# Substitutions in a VHH Binder to Phosphomannomutase from Bacillota

Target, phosphomannomutase: MQYRDTGRNSKCTPESWNKARKELIDAIVCMGYPEEFGEMIARNLRSEKMMRRMTAYLFSAKPRTAEEIADEMLALMSDRERWIAKKESEQANARYNEFLNGRSEEESK
Starting binder, a nanobody: QVQLQESGGGLVQPGGSLRLSCAASGSISSDYLLGWYRQPPGKQREWVATILNRGFIFYADSVKGRFAISRDNAKNTVYLQMNDLKPEDTAVYYCNANYRGTDSWGQGTQVTVSS

Co-folded model of the target and the binder:
């Protein structure tokens, strides 16, 4: 077993990641949005780097709507991550609409 | 500013379904962040789902795949379809509208899931 002084002293520590997450969520809450919205933004961004970029955006651009915030979140995600998140939301809506339409057709019979 | 009224709660057996409705007294513009929260007996209020005007949706992990939030802006109404209900879903359900940092809450509707 060898001792080494490596990336554990870098900016990418569990503490550094938790700090970036907290600062992002605090910024969202400071704008008056629910903490859970901030938590979902942070979850979708995933990485410390993207969360720090999002926080900087919030302070500089001062978006006025939740739609603007969500749009920037999507812009910061990779193309693959963005596509997956959008498809999951669309599938949930489609299943709900199909459920309602199917139930109505059965009831009319 | 906006007044919210929930309806559709009740008693249902495990595995059953309920549809909650939340009627707003004023116009719900694109600036509103709309959602559902719940408060289980003896516990703190917890978030359930959020919907944006363009239809982008977030769910709590505990309800993803079972619950579906939707909105009808023409009727000023938000819905929560709850399927495959479990005893742990028992709570008072609250509709929430957040307009530029200001929350409006409904009075709540009781959902009880019990055999």
């Amino acid at each position: 077993m060898q001792y080494r002084d490596t990336g554990r002293n870098s900016k990418c520590t569990p503490e550094s990641w938790n700090k970036a997450r907290k600062e992002l969520i605090d910024a969202i809450v400071c704008m008056g949005y629910p903490e859970e919205f901030g938590e979902m933004i942070a979850r979708n961004l995933r990485s410390e780097k993207m969360m720090r970029r999002m926080t900087a955006y919030l302070f500089s651009a001062k978006p006025r709507t939740a739609e603007e915030i969500a749009d920037e979140m999507l812009a910061l995600m990779s193309d693959r991550e963005r596509w997956i998140a959008k498809k999951e939301s669309e599938q949930a809506n489609a299943r709900y609409n199909e459920f309602l339409n199917g139930r109505s057709e059965e009831e009319s019979k | 500013q906006v007044q919210l009224q929930e309806s559709g709660g009740g008693l249902v057996q495990p595995g059953g379904s309920l549809r909650l409705s939340c009627a707003a007294s004023g116009s719900i513009s694109s600036d509103y962040l709309l959602g559902w929260y719940r408060q289980p007996p003896g516990k703190q209020r917890e978030w359930v789902a959020t919907i944006l005007n363009r239809g982008f949706i977030f769910y709590a992990d505990s309800v993803k795949g079972r619950f579906a939030i939707s909105r009808d802006n023409a009727k000023n109404t938000v819905y929560l379809q709850m399927n495959d209900l479990k005893p742990e879903d028992t709570a008072v359900y609250y509709c929430n509208a957040n307009y530029r940092g200001t929350d409006s809450w409904g009075q709540g509707t009781q959902v009880t899931v019990s055999s």

Every structure and outcome below is a computed prediction from a structure prediction model, and none has been tested in the laboratory. Residues are numbered sequentially along each chain, not by an antibody scheme.

## S30D

The first candidate changes S30, in CDR1 of the binder, to aspartate. It is predicted to be tolerated, with binding about level with the starting design, which remains the parent. S30 makes only marginal contact with the target's E67, and D30 makes no steady contact at all. An acidic side chain has little to gain beside a glutamate, since like charges repel, but so slight a contact leaves little to lose.

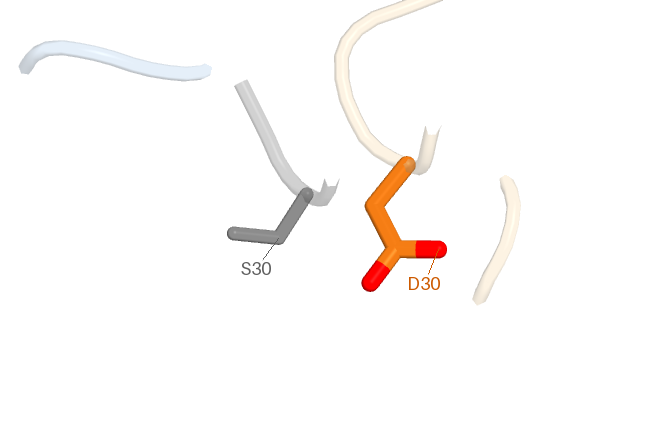
Close-up of S30D, with the old side chain in gray and the new one in orange; no target residue is close enough to be drawn. Dashes in these pictures mark polar contacts in a single prediction; a bond that most other predictions lack is treated as absent in the text.

## F58M

This candidate replaces F58, in CDR2, with methionine. It is a poorer predicted binder than the parent, which is kept. In the parent, the aromatic ring of F58 lies against the target's M40, on a helix. With M58 the model does not settle on a binding pose, so no replacement contact can be read with any trust. Methionine is also hydrophobic, so the likelier loss is the flat, rigid aromatic surface that phenylalanine offers M40.

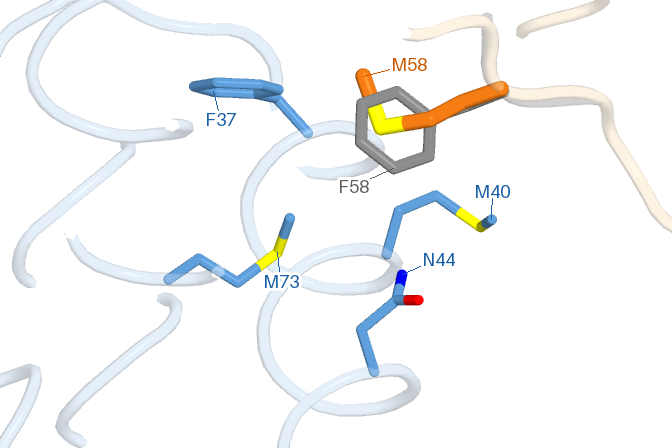
Close-up of F58M, with target residues F37, M40, N44 and M73.

## F58W

Here the same CDR2 residue, F58, becomes tryptophan. The candidate comes out ahead of the parent in the prediction and becomes the new parent. W58 keeps the contact with the target's M40 and adds F37 on the same face, while the binder's framework residue W47 gives up its own contact with M40. A larger aromatic surface probably suits this hydrophobic patch, covering two target side chains where phenylalanine covered one.

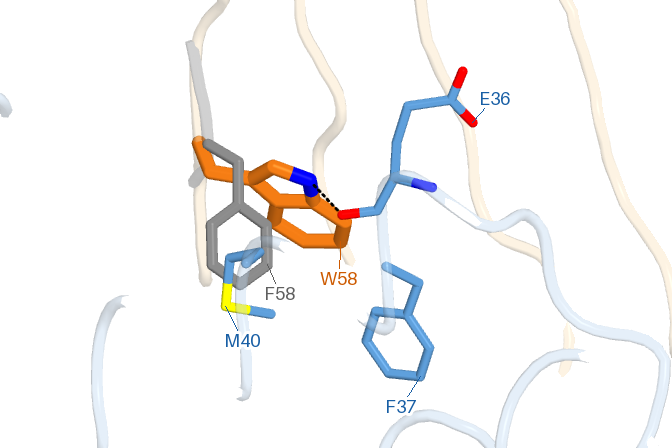
Close-up of F58W, with the old binder laid onto the new pose and target residues E36, F37 and M40.

## D31S with R54S

Two substitutions are made together: D31 in CDR1 and R54 in CDR2 both become serine. The pair is predicted to impair binding, and the parent is unchanged. S31 still rests against the target's T65, as D31 did. R54 had more to give up: salt bridges to the target's E67 and D71 and side-chain contact with E67. S54 retains only the hydrogen bond from its backbone to E67, and the binder settles in a somewhat different pose. The loss of a positive charge facing two acids is a reasonable explanation, but this candidate alone cannot separate the two changes.

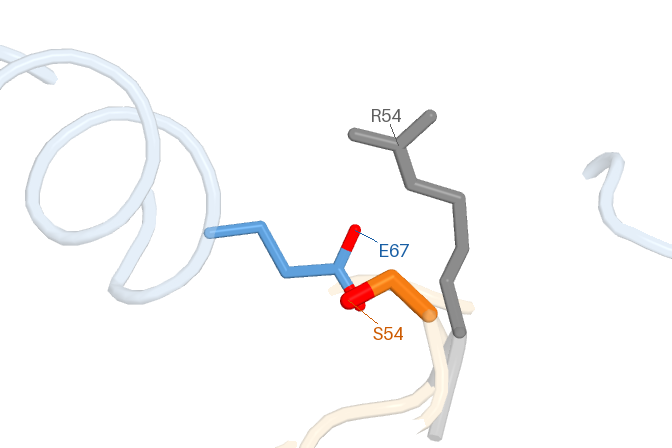
Close-up of R54S, with the old binder laid onto the new pose and target residue E67.

## F56Y

F56, in CDR2, becomes tyrosine. The prediction places this candidate about even with the parent, which stays in place. F56 touches the target's M40, M73 and L74; Y56 instead touches A70 and L74 and forms a hydrogen bond to D71. The pose moves, and elsewhere the binder loses L52's contact with E67 and the backbone hydrogen bond from N53 to E67. The added hydroxyl appears to buy a polar contact at the expense of hydrophobic ones, which may be why the balance hardly changes.

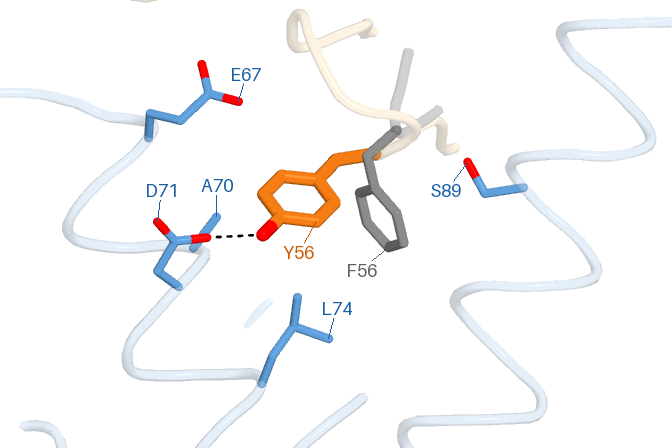
Close-up of F56Y, with the old binder laid onto the new pose and target residues E67, A70, D71, L74 and S89.

## D31Y with N53L

This candidate pairs D31Y in CDR1 with N53L in CDR2. The modelled interaction gets weaker, and the parent is retained. Both positions keep their recorded contacts: Y31 lies against the target's T65 as D31 did, and L53 still uses its backbone to hydrogen-bond E67. The one listed loss is F56's contact with M73. That is thin evidence for the decline, and it does not show which substitution is responsible.

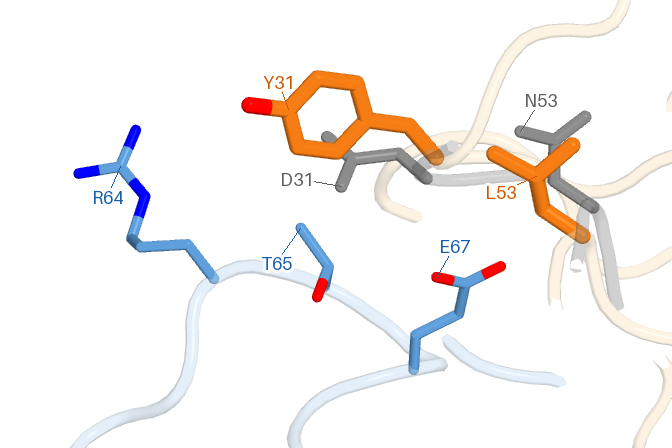
Close-up of D31Y and N53L, with the old binder laid onto the new pose and target residues R64, T65 and E67.

## D31S

D31 is now changed to serine on its own. The candidate is a far better predicted binder than the parent and replaces it. S31 rests against the target's T65 just as D31 did, so the direct contact does not account for the gain. Nearby, S30 gains a hydrogen bond to E67 and F56 reaches A70, while L33 loses A66, L52 loses E67 and N53 loses its backbone hydrogen bond to E67. Removing a negative charge from a loop close to the acidic E67 is a plausible cause. D31Y removed that charge too without a gain, but it came with N53L and put a much larger side chain here.

The result also clarifies an earlier one. D31S and R54S together fell behind the same parent that D31S alone surpasses, so in that background the arginine-to-serine change is the predicted liability.

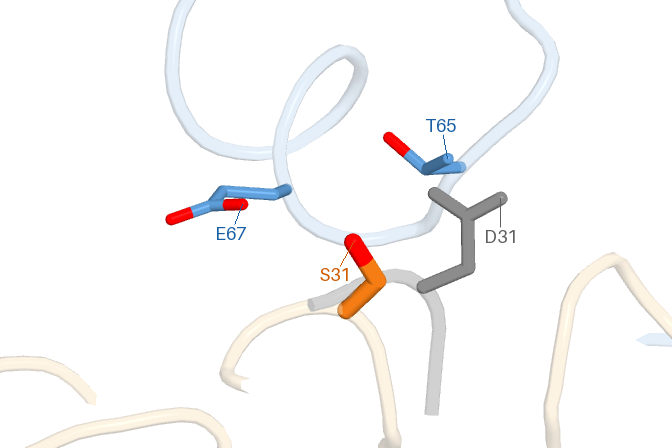
Close-up of D31S, with the old binder laid onto the new pose and target residues T65 and E67.

## T102R

T102, in CDR3, becomes arginine. There is no clear change in predicted binding, and the parent stands. Neither the threonine nor the arginine makes steady contact with the target. A side chain that meets nothing would be expected to matter little, even when it gains length and a positive charge.

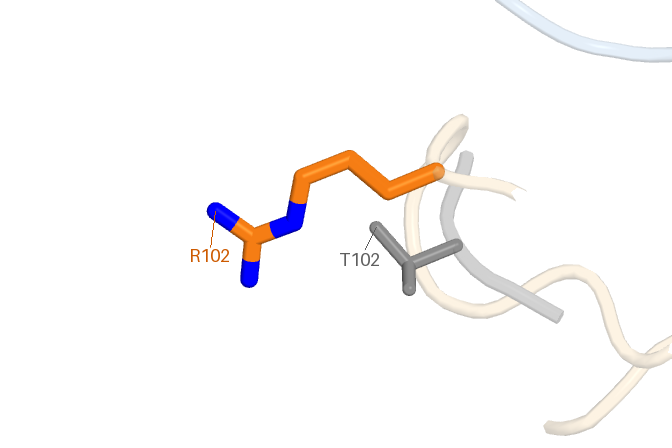
Close-up of T102R; no target residue is close enough to be drawn.

## S30N

S30 in CDR1 becomes asparagine. This substitution is predicted to be tolerated, neither helping nor hurting noticeably, and the parent is kept. In the parent, S30 hydrogen-bonds the target's E67; N30 has only marginal contact with that residue. Asparagine is polar and uncharged like serine, so the site stays compatible with E67 even without the bond. That single hydrogen bond therefore does not seem decisive.

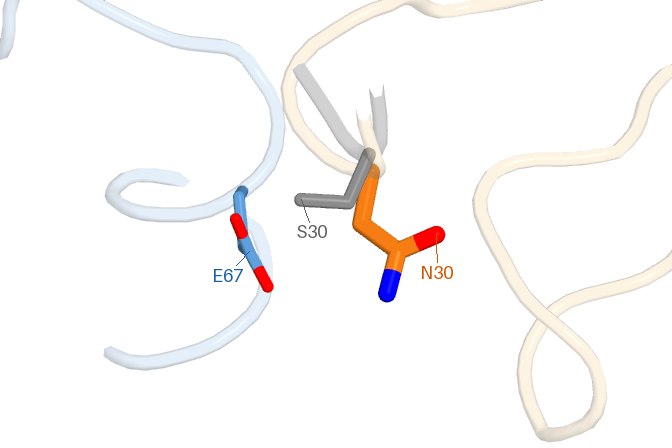
Close-up of S30N, with target residue E67.

## R54N with F56M

Two CDR2 residues change together, R54 to asparagine and F56 to methionine. The combination is predicted to be severely damaging, and the parent does not change. F56 had been lying against the target's A70, M73 and L74, whereas R54 had no steady contact in this parent's pose. With both changes, the model no longer arrives at a dependable pose. R54N removes a positive charge from a binder that faces acidic target residues, and F56M removes an aromatic ring from a hydrophobic site. Either could contribute, and the pair does not tell them apart.

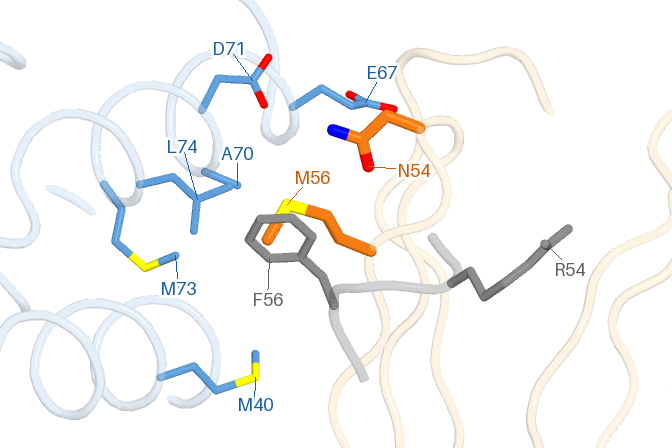
Close-up of F56M and R54N, with target residues M40, E67, A70, D71, M73 and L74.

## S30R with N98Y

This candidate combines S30R in CDR1 with N98Y in CDR3. It falls far behind the parent in the prediction, and the parent is retained. The parent's S30 hydrogen-bonds the target's E67, while the side chain of N98 hydrogen-bonds the backbone of G32 and touches Y33. None of this can be traced reliably in the candidate, whose modelled pose is uncertain. An arginine near E67 should be acceptable on charge alone, so the contacts do not explain the scale of the loss, and the two changes remain entangled.

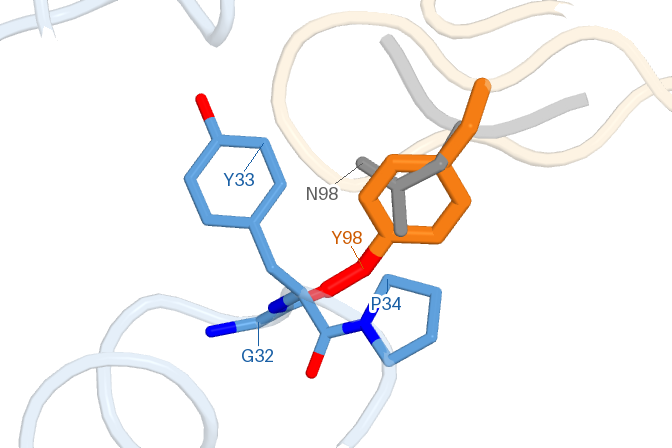
Close-up of N98Y, with target residues G32, Y33 and P34.

## L52I with G101D

L52 in CDR2 becomes isoleucine and G101 in CDR3 becomes aspartate. Predicted binding is much poorer, and the parent stays. I52 actually touches more of the target, reaching F37 and E67 as well as A66. D101 keeps marginal contact with M31 and G32 but loses Y33. As the pose shifts, N53 gains a hydrogen bond to E67, N98 exchanges Y33 for P34, and F56 loses M73. An acidic side chain beside the nonpolar M31 may be unwelcome, though the two substitutions cannot be judged separately.

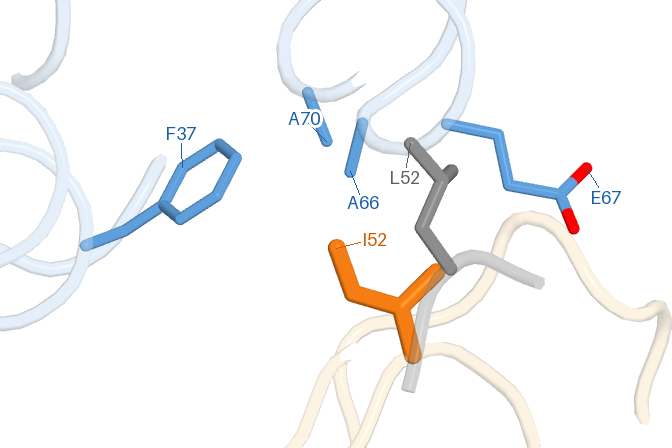
Close-up of L52I, with target residues F37, A66, E67 and A70.

## G101Y

G101, in CDR3, becomes tyrosine. The candidate comes out behind the parent, which is unchanged. On contacts alone this is surprising. The glycine makes only marginal contact with the target's M31, G32 and Y33, while Y101 lies against M31 and G32 and its side chain hydrogen-bonds the backbone of C30. L33 also gains A66, D61 gains a salt bridge with R43, and N98 gains P34. Against that, S31 loses T65 and N98 loses Y33. The large side chain may be crowding a spot where glycine fits, disturbing its neighbors more than its own contacts repay.

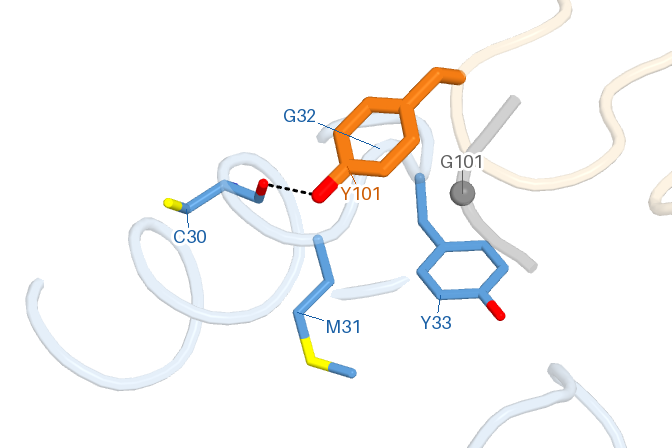
Close-up of G101Y, with target residues C30, M31, G32 and Y33.

## G55R with F56L

Two adjacent CDR2 residues change, G55 to arginine and F56 to leucine. Together they are predicted to be advantageous, and this candidate becomes the new parent. R55, like G55, has no steady contact with the target. F56 had touched A70, M73 and L74; L56 touches only M73. Leucine keeps the site hydrophobic, which suits methionine, but fewer contacts do not explain an improvement. Neither substitution can be given the credit.

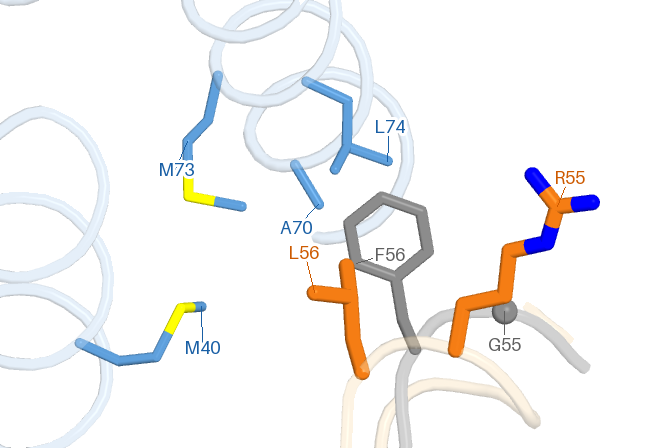
Close-up of F56L and G55R, with target residues M40, A70, M73 and L74.

## N98Y

N98 in CDR3 is changed to tyrosine, this time alone. Binding is predicted to be greatly impaired, and the parent remains. Y98 lies against the target's G32, Y33 and P34, a broader contact than N98 made with Y33, and S31 gains a hydrogen bond to E67. What disappears is the side-chain hydrogen bond from N98 to the backbone of G32. Losing that polar contact, with a bulky ring in its place, probably outweighs the extra surface. The substitution is thus costly without S30R, although in a slightly different parent.

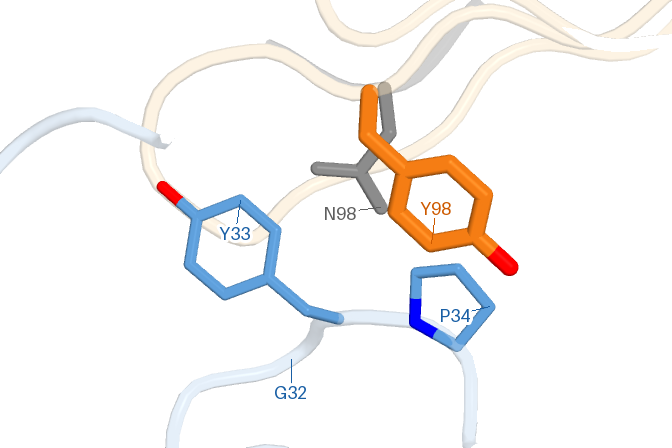
Close-up of N98Y, with target residues G32, Y33 and P34.

## L33V with G101L

The last candidate joins L33V in CDR1 to G101L in CDR3. It is a far poorer predicted binder, so the parent is kept. L33 had rested against the target's P34 and F37, and G101 had only marginal contact with M31, G32 and Y33. With both changed, no trustworthy pose emerges. Valine is shorter than leucine and may fill the hydrophobic site less well, while G101L again puts bulk in place of glycine. The shares of the two are unknown.

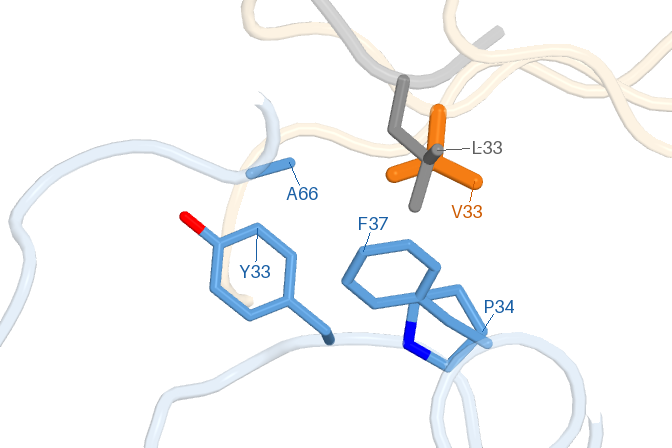
Close-up of L33V, with target residues Y33, P34, F37 and A66.

## The final design

The best design is the parent left standing after the last candidate. It carries D31S, G55R, F56L and F58W, and is predicted to bind far better than the starting design.

Final binder: QVQLQESGGGLVQPGGSLRLSCAASGSISSSYLLGWYRQPPGKQREWVATILNRRLIWYADSVKGRFAISRDNAKNTVYLQMNDLKPEDTAVYYCNANYRGTDSWGQGTQVTVSS

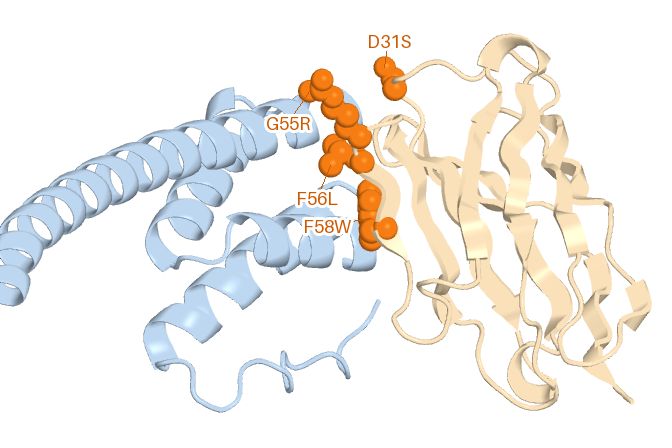
The whole final complex, with the target in pale blue, the binder in pale orange, and the side chains that differ from the start as orange spheres.

## What this target wants from a binder

The predictions favor a broad aromatic side chain at position 58, over the target's F37 and M40. Tryptophan is ahead of phenylalanine there, and methionine is behind it. In the final model, the W58 side chain also hydrogen-bonds the backbone of E36.

In CDR1, a small, uncharged residue is favored at position 31, beside T65. Serine clearly surpasses aspartate, while tyrosine was tried only alongside N53L. Position 30 is more forgiving: serine, asparagine and, in the starting background, aspartate perform similarly. L33 is best left as leucine against P34 and F37, though its valine variant was never separated from G101L.

CDR3 calls for a compact polar side chain at position 98. Asparagine bonds the backbone of G32, and tyrosine is strongly disfavored despite touching more surface. Glycine is favored at 101: tyrosine there is worse alone, and aspartate and leucine appear only in poor pairs.

In CDR2, position 56 should stay hydrophobic, facing M73. Leucine succeeds there together with G55R, tyrosine is neutral, and methionine failed only in company with R54N. Keeping R54 is the safer choice near the acidic E67 and D71, even though its direct contacts are absent from the final model. L52, against A66, is also worth keeping, with less certainty.

The main things to avoid are a negative charge at position 31, the loss of the asparagine at 98, and bulk at 101. Added contacts are not a reliable guide by themselves, since several candidates gained them and were still predicted to bind less well.